# Designing a minibinder for the copper chaperone PCu(A)C

The target is the copper chaperone PCu(A)C from Pseudomonadota.

Target sequence: MKKTAWLLLSALCVPFTPALAAEPGAIQIETPWARESPPAAANGAAYMTLVNTGGETDHLLSASGEVAETVELHTHLMENNVMKMRKVEAIEVAHGEPTVLRPGGLHIMLIGLKKPLVAGQTFPLTLRFEKAGETSVQVTVRGKDAAAMPDGHAHHQ

Starting binder: MSELEKELRKIFIENRDDFFDDYEPLKKYKKEYSKEELEILIKKHYNYLKKIGIDDKSDLEFFIEFNGAILLEKVLQ

This is the structural model for those sequences.
């Protein structure tokens, strides 16, 4: 019997697993953090930097997690010369320039915290991007004194 | 008056109209408050925040930013 070549053809039909190398849609989530809860606080906020290394603009559409009853995307807007906090439907993540969620700006609002946020702990958030899809991050809870990395407060006054 | 109470008073006076405008459950309480009424509200806020253990400026500012409208609703009820 001279048909041993069929065994080689069967090995060629086994798909390799390139999908396990799939990037999270070219959005890099850098330094995800939240401030520790003040006593009896029902709500908190999470912050991060979103870096789009893809060729086209994406949008953060939602966030979710067991940390809170409701998770929303918020910003501060100038309205009639007054800064107001407002829910937004999406956060644009432009190619090339980092999109920064920070105190006083864009943020992830954590409404109805199930437990107080304690410095040194982490909690997961799932972020849903229009193009990149879903990705999960571990958010680090910072103490109130470390809540702003190199805070220039002393340099501003 | 304590330094924390002075800070609460400043934040309350500067932001109270925004709470009434931006948080739906508070809209029914919007009115012209007399100076005496405002002082009563500020004292109620201070007593509650002190009772729950808010004792520094950083905690006060964060609490009011993200939880202040809820607290004002509770005080007005």
């Amino acid at each position: 019997m001279k048909k041993t070549a069929w065994l080689l053809l069967s090995a060629l039909c086994v798909p390799f697993t390139p999908a396990l190398a799939a990037e999270p849609g070219a959005i890099q989530i850098e330094t995800p953090w939240a401030r520790e809860s003040p006593p009896a606080a029902a709500n908190g906020a999470a912050y991060m930097t979103l870096v789009n290394t893809g060729g086209e603009t994406d949008h953060l559409l939602s966030a979710s997690g067991e940390v809170a009853e409701t998770v929303e995307l918020h910003t501060h807007l100038m309205e009639n010369n007054v800064m107001k906090m407002r829910k937004v439907e999406a956060i644009e993540v432009a190619h090339g320039e980092p999109t920064v969620l920070r105190p006083g700006g864009l943020h992830i609002m954590l409404i109805g915290l199930k437990k107080p946020l304690v410095a040194g702990q982490t909690f997961p958030l799932t972020l849903r991007f229009e193009k990149a899809g879903e990705t999960s991050v571990q958010v680090t809870v910072r103490g109130k004194d470390a809540a702003a990395m190199p805070d220039g407060h002393a340099h501003h006054q | 008056m304590s330094e924390l109470e002075k800070e609460l008073r400043k934040i309350f006076i500067e932001n109270r109209d925004d709470f009434f405008d931006d948080y739906e459950p508070l809209k029914k309480y919007k009115k012209e408050y007399s100076k005496e009424e405002l002082e009563i509200l500020i004292k109620k806020h201070y007593n509650y925040l002190k009772k729950i253990g808010i004792d520094d400026k950083s905690d006060l500012e964060f609490f009011i930013e993200f939880n202040g409208a809820i607290l004002l609703e509770k005080v007005l009820q």

Every structure and every effect of a sequence change described here is a computer prediction, not a measurement.

1. The first design swaps I to S at position 70, in the binder's fourth helix, where the isoleucine only grazes target N43. Predicted affinity is lower. Serine makes no lasting target contact, although binder D18 now meets target V82. The isoleucine may help hold the helix in place. The starting binder remains the template.

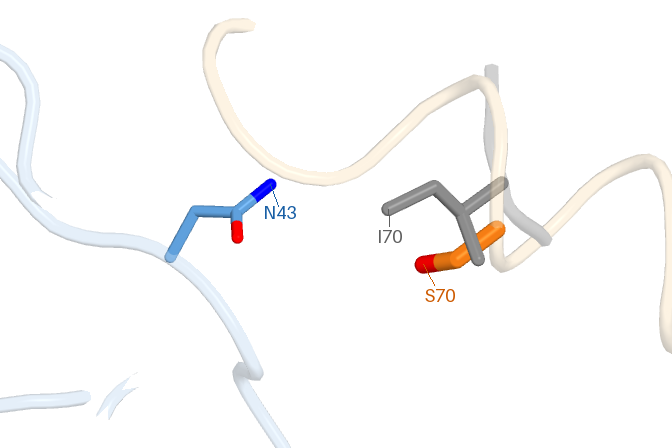
I to S at position 70 near target N43, with the old side chain gray, the new one orange and target residues blue. Dashes in these pictures mark polar contacts in a single prediction; the description keeps to bonds found in a majority of the models.

2. Two swaps come together: D to E at position 21, which brushes target K84, and D to Q at position 56, a loop residue salt-bridged to target K144. The pair lowers predicted affinity. E21 has no steady contact, Q56 hardly reaches K144, and binder S58 loses a hydrogen bond to target R35. The missing salt bridge is a plausible cause, though neither swap is tested alone.

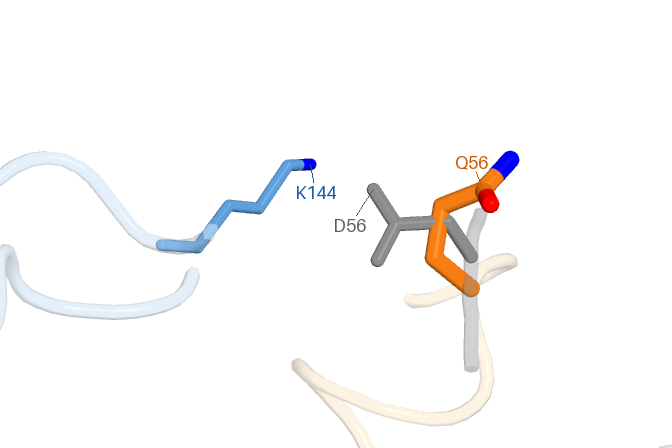
D to Q at position 56, with target K144.

3. Next are D to E at position 56, the partner of target K144, and S to Y at position 58, which hydrogen-bonds to target R35 from the fourth helix. Predicted affinity is far lower. The binder shifts, Y58 lies against target E36, S37 and P38, and E56 has only a backbone hydrogen bond with K144. Binder D59 also loses its salt bridge to K144. Larger side chains seem to disrupt this polar cluster.

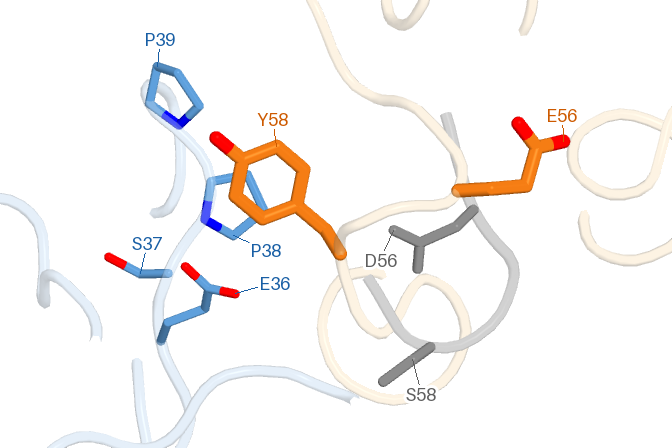
S to Y at position 58 and D to E at 56, with target E36, S37, P38 and P39 and the old binder overlaid on the new pose.

4. This design swaps F to W at position 66. The phenylalanine, in the fourth helix, nestles among target A45, M85, H107 and M109 and has a backbone hydrogen bond with N43. Predicted affinity drops sharply, and the binder can no longer be placed reliably. Tryptophan is probably too large for this mostly hydrophobic pocket.

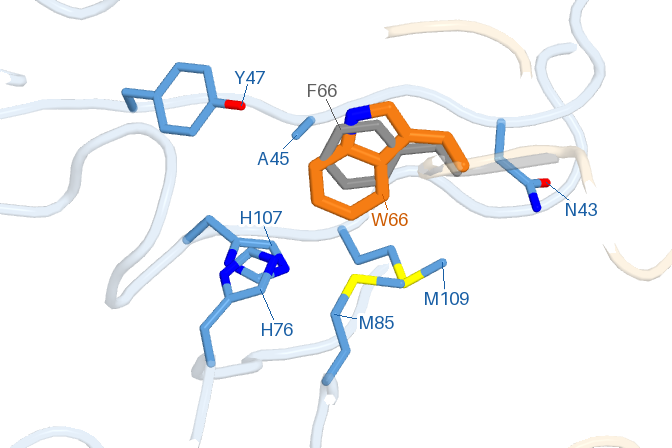
F to W at position 66, with target N43, A45, Y47, H76, M85, H107 and M109.

5. One turn earlier, F to Q at position 62 replaces a ring resting on target R35, P38 and G44. Predicted affinity is about the same. Glutamine still lies against R35 and P38, suggesting that a long polar side chain can cover enough of this surface. The template keeps F62.

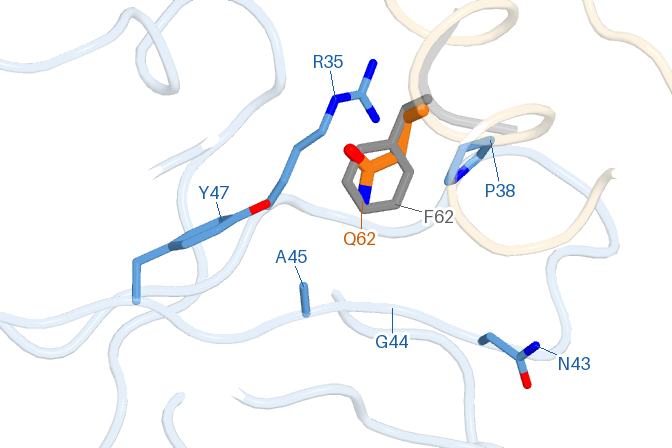
F to Q at position 62, with target R35, P38, N43, G44, A45 and Y47.

6. In the first helix, D to Y at position 22 replaces a residue that just skims target K84. Predicted affinity is higher, and this design becomes the template. Y22 leans on target R86, and binder D18 gains a salt bridge with the same arginine. Losing the aspartate may let this helix settle better against the target's strand.

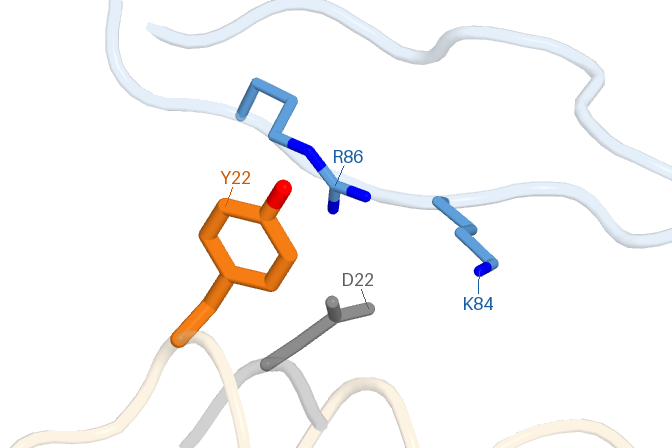
D to Y at position 22, with target K84 and R86.

7. Now S to Y at position 58 comes alone, replacing the serine hydrogen-bonded to target R35. The result is a much lower predicted affinity. Tyrosine touches target R35, K144, A147 and A148 and bonds to the backbone of A147, but the hydrogen bonds to R35 vanish, and binder F63 leaves target P38. This site seems to need a small polar residue, and this swap could explain design 3.

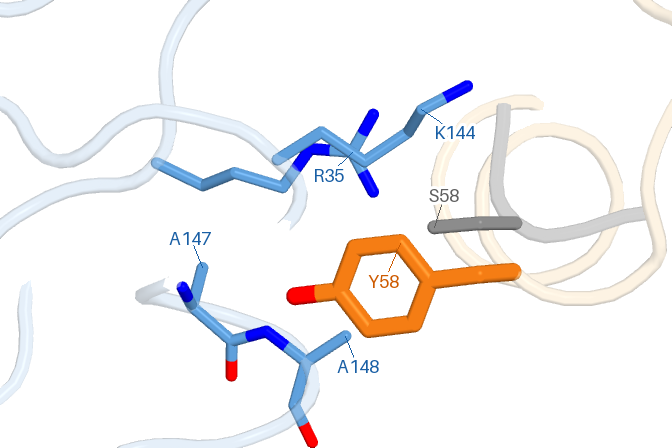
S to Y at position 58, with target R35, K144, A147 and A148.

8. This design pairs G to D at position 53, a loop residue lightly touching target P39, with F to W at position 66, in the pocket by target M85 and M109. Predicted affinity falls steeply, and no reliable pose emerges. W66 did the same alone, so little can be learned about D53.

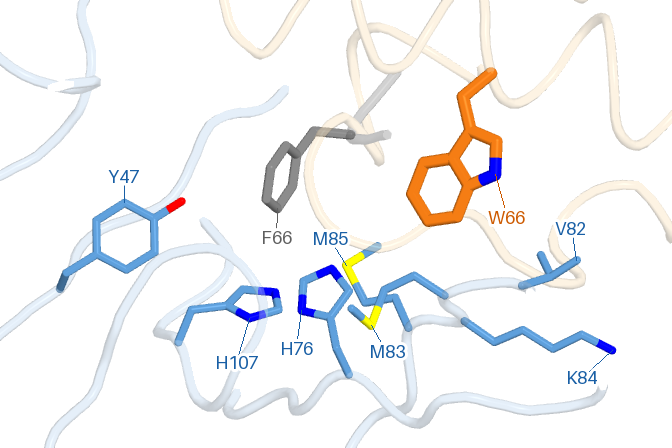
F to W at position 66, overlaid on the earlier pose, with target Y47, H76, V82, M83, K84, M85 and H107.

9. Here Y to N at position 22 replaces the ring on target R86, and F to L at position 62 replaces the ring on target R35, P38 and G44. Predicted affinity is far lower. The pose is too uncertain to read contacts from, and this design alone cannot separate the swaps.

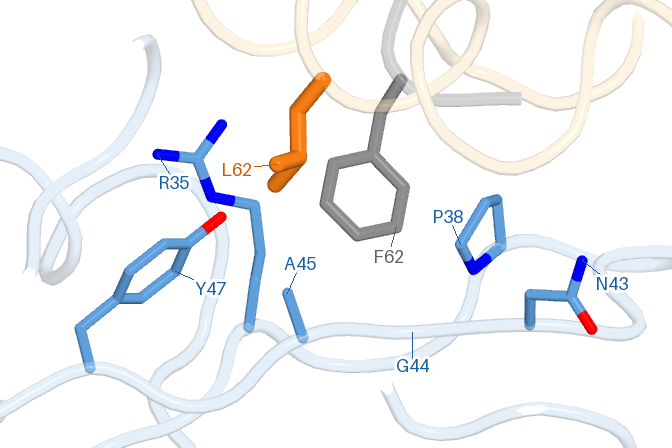
F to L at position 62, with target R35, P38, N43, G44, A45 and Y47.

10. Y to N at position 22, beside target R86, is now made by itself. Predicted affinity hardly moves, even though asparagine only grazes R86. That points to L62, alone or in combination, as the trouble in design 9. Since glutamine is tolerated at 62, leucine's branched shape may be what fits poorly.

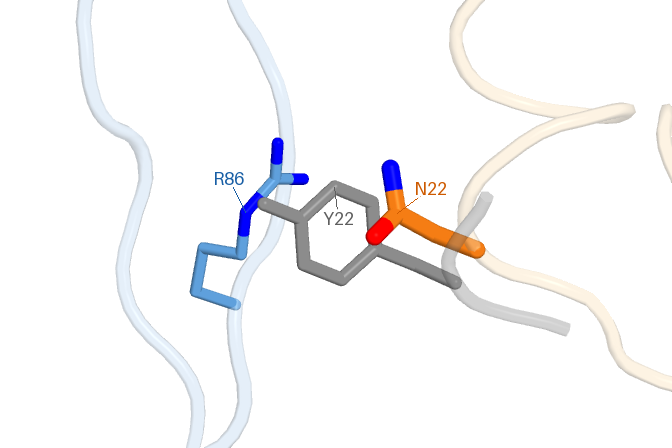
Y to N at position 22, with target R86.

11. Y to E at position 22 puts an acid where the ring meets target R86. Again predicted affinity is essentially unchanged, and the template keeps Y22. Glutamate also rests against R86. With Y, N and E all comparable, the gain in design 6 probably reflects the removal of aspartate in particular, more than any need for a ring or a neutral residue.

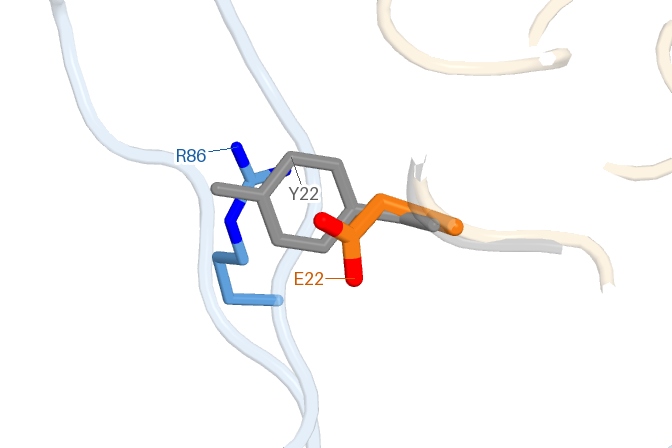
Y to E at position 22, with target R86.

12. F to S at position 66 puts a small polar residue in place of the ring among target A45, M85, H107 and M109. Predicted affinity is much lower. Serine keeps the backbone hydrogen bond with N43 but touches none of those pocket residues, although binder Y22 now reaches M85. With tryptophan apparently too large and serine too small, phenylalanine looks well matched.

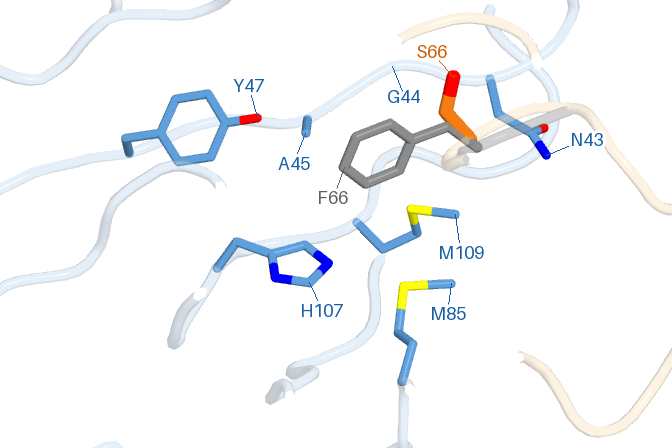
F to S at position 66, with target N43, G44, A45, Y47, M85, H107 and M109.

13. The first helix takes two swaps: E to M at position 14, which brushes target V82, and D to N at position 18, which lies on target K84 and salt-bridges R86. Predicted affinity stays level, so neither is kept. M14 rests on target M83 with a hydrogen bond between their backbones, while N18 stays on K84 and bonds to the backbone of M85. These gains may offset the lost salt bridge.

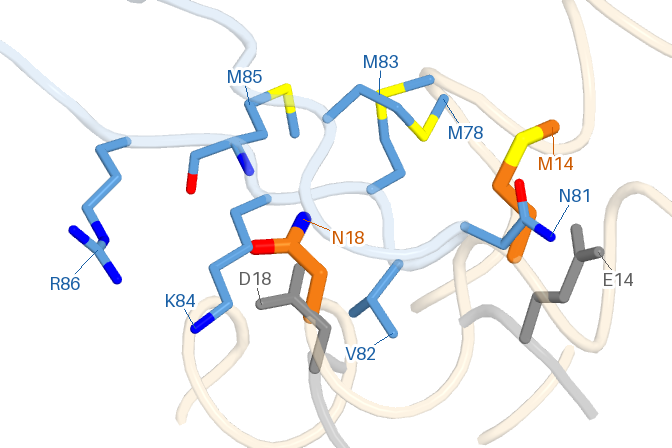
D to N at position 18 and E to M at 14, with target M78, N81, V82, M83, K84, M85 and R86.

14. I to L at position 11 changes a first-helix residue with no regular target contact. Predicted affinity rises, making this the new template. Leucine stays clear of the target too, so contacts do not explain the gain. It generally suits helices better than isoleucine and may steady the fold.

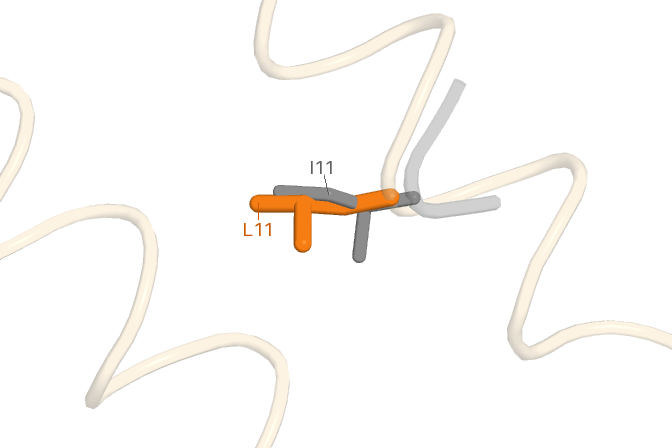
I to L at position 11, with no target residue close enough to draw.

15. Further along come I to L at position 13 and N to R at position 15, neither of which has a steady target contact. Predicted affinity is higher, and both swaps join the template. L13 remains off the interface, while R15 hydrogen-bonds to the backbone of target M83 and binder D18 gains a bond to the backbone of M85. Better anchoring along this strand is a likely reason, but the credit cannot be divided.

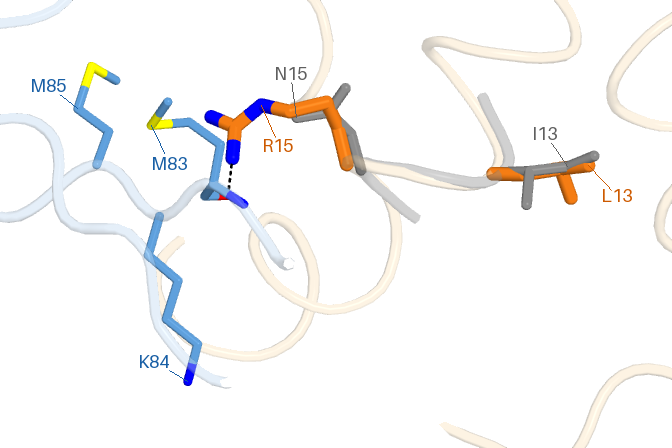
N to R at position 15 and I to L at 13, with target M83, K84 and M85.

16. E to M at position 14 returns alone, on a template where the glutamate makes no lasting target contact. This time predicted affinity is lower. Methionine makes none either, and binder D18 loses target K84, M85 and R86. Binder D21 and Y22 find target R86 and H76 respectively, suggesting that the helix has moved to a less favorable position.

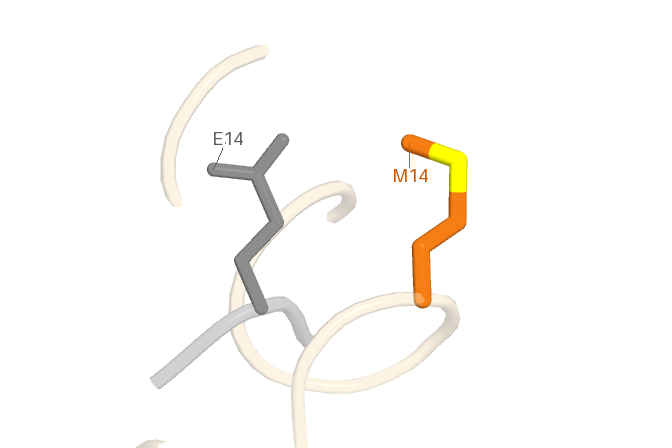
E to M at position 14, with the old binder overlaid on the new pose and no target residue close enough to draw.

17. E to R at position 7 reverses a charge early in the first helix, away from the interface. There is no appreciable change in predicted affinity. Arginine also finds no steady partner on the target, so charge here seems to matter little. The template keeps E7.

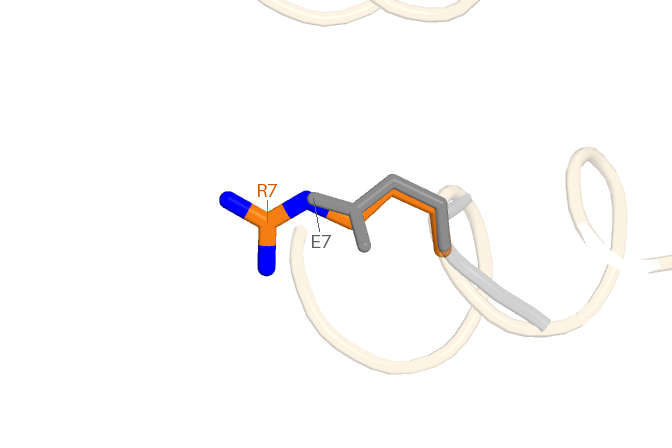
E to R at position 7, with no target residue close enough to draw.

18. I to S at position 70 is repeated on the current template, where the isoleucine lightly touches target A42 and N43. Predicted affinity is far lower. Serine has no steady contact, and binder D18 loses target K84, M85 and R86, while binder Y22 and Y23 move onto target residues 83 to 85. As in design 1, the first helix's contacts change, hinting that I70 supports the binder's own packing.

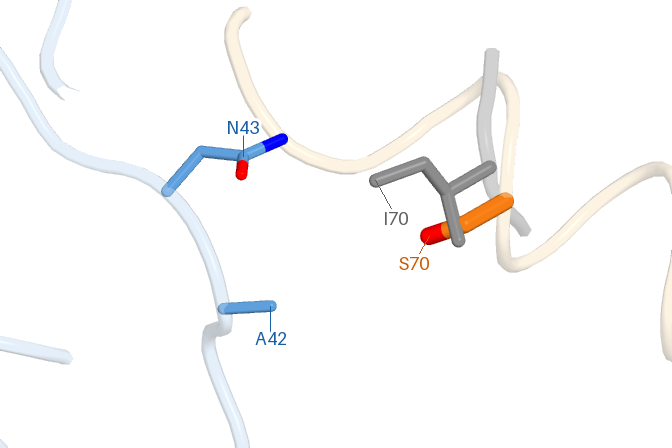
I to S at position 70, with target A42 and N43.

19. E to D at position 14 shortens a side chain that has no regular target contact, while keeping its charge. Predicted affinity goes down. D14 stays off the target, binder D18 again loses target K84, M85 and R86, and binder Y22 meets target H76 and K84. Both single swaps at 14 disturb D18, so glutamate may help position this helix indirectly.

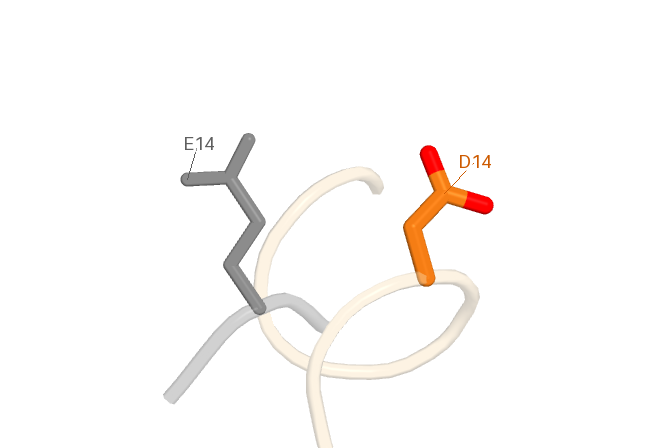
E to D at position 14, with the old binder overlaid on the new pose and no target residue close enough to draw.

The best binder is design 15, with a far higher predicted affinity than the start and a confidently modelled interface. It carries I to L at positions 11 and 13, N to R at 15, and D to Y at 22.

Final binder: MSELEKELRKLFLERRDDFFDYYEPLKKYKKEYSKEELEILIKKHYNYLKKIGIDDKSDLEFFIEFNGAILLEKVLQ

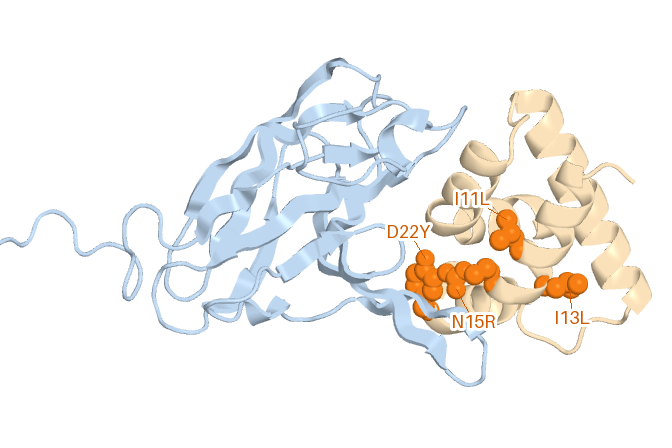
The final complex, with the target pale blue, the binder pale orange and side chains that differ from the start as orange spheres.

The predictions favor an interface centered on the binder's fourth helix. Position 66 needs a ring of phenylalanine's size for the pocket of target A45, M85, H107 and M109. Position 62 accepts phenylalanine or glutamine against target R35 and P38. A small hydrogen-bonding residue at 58 and aspartates at 56 and 59 suit target R35 and K144. Binder I52, I54, F63 and N67 cover the target loop from P38 to N43, and E65 bonds to target H76, though these positions were never varied.

On the first helix, the predictions favor R15 and D18 as polar partners for the target strand from M83 to R86, and Y, N or E over D at 22. They also favor L11, E14 and I70, which have little or no target contact. They argue against tryptophan or serine at 66, tyrosine at 58, serine at 70, probably leucine at 62, and swaps that pull D18 away from its strand.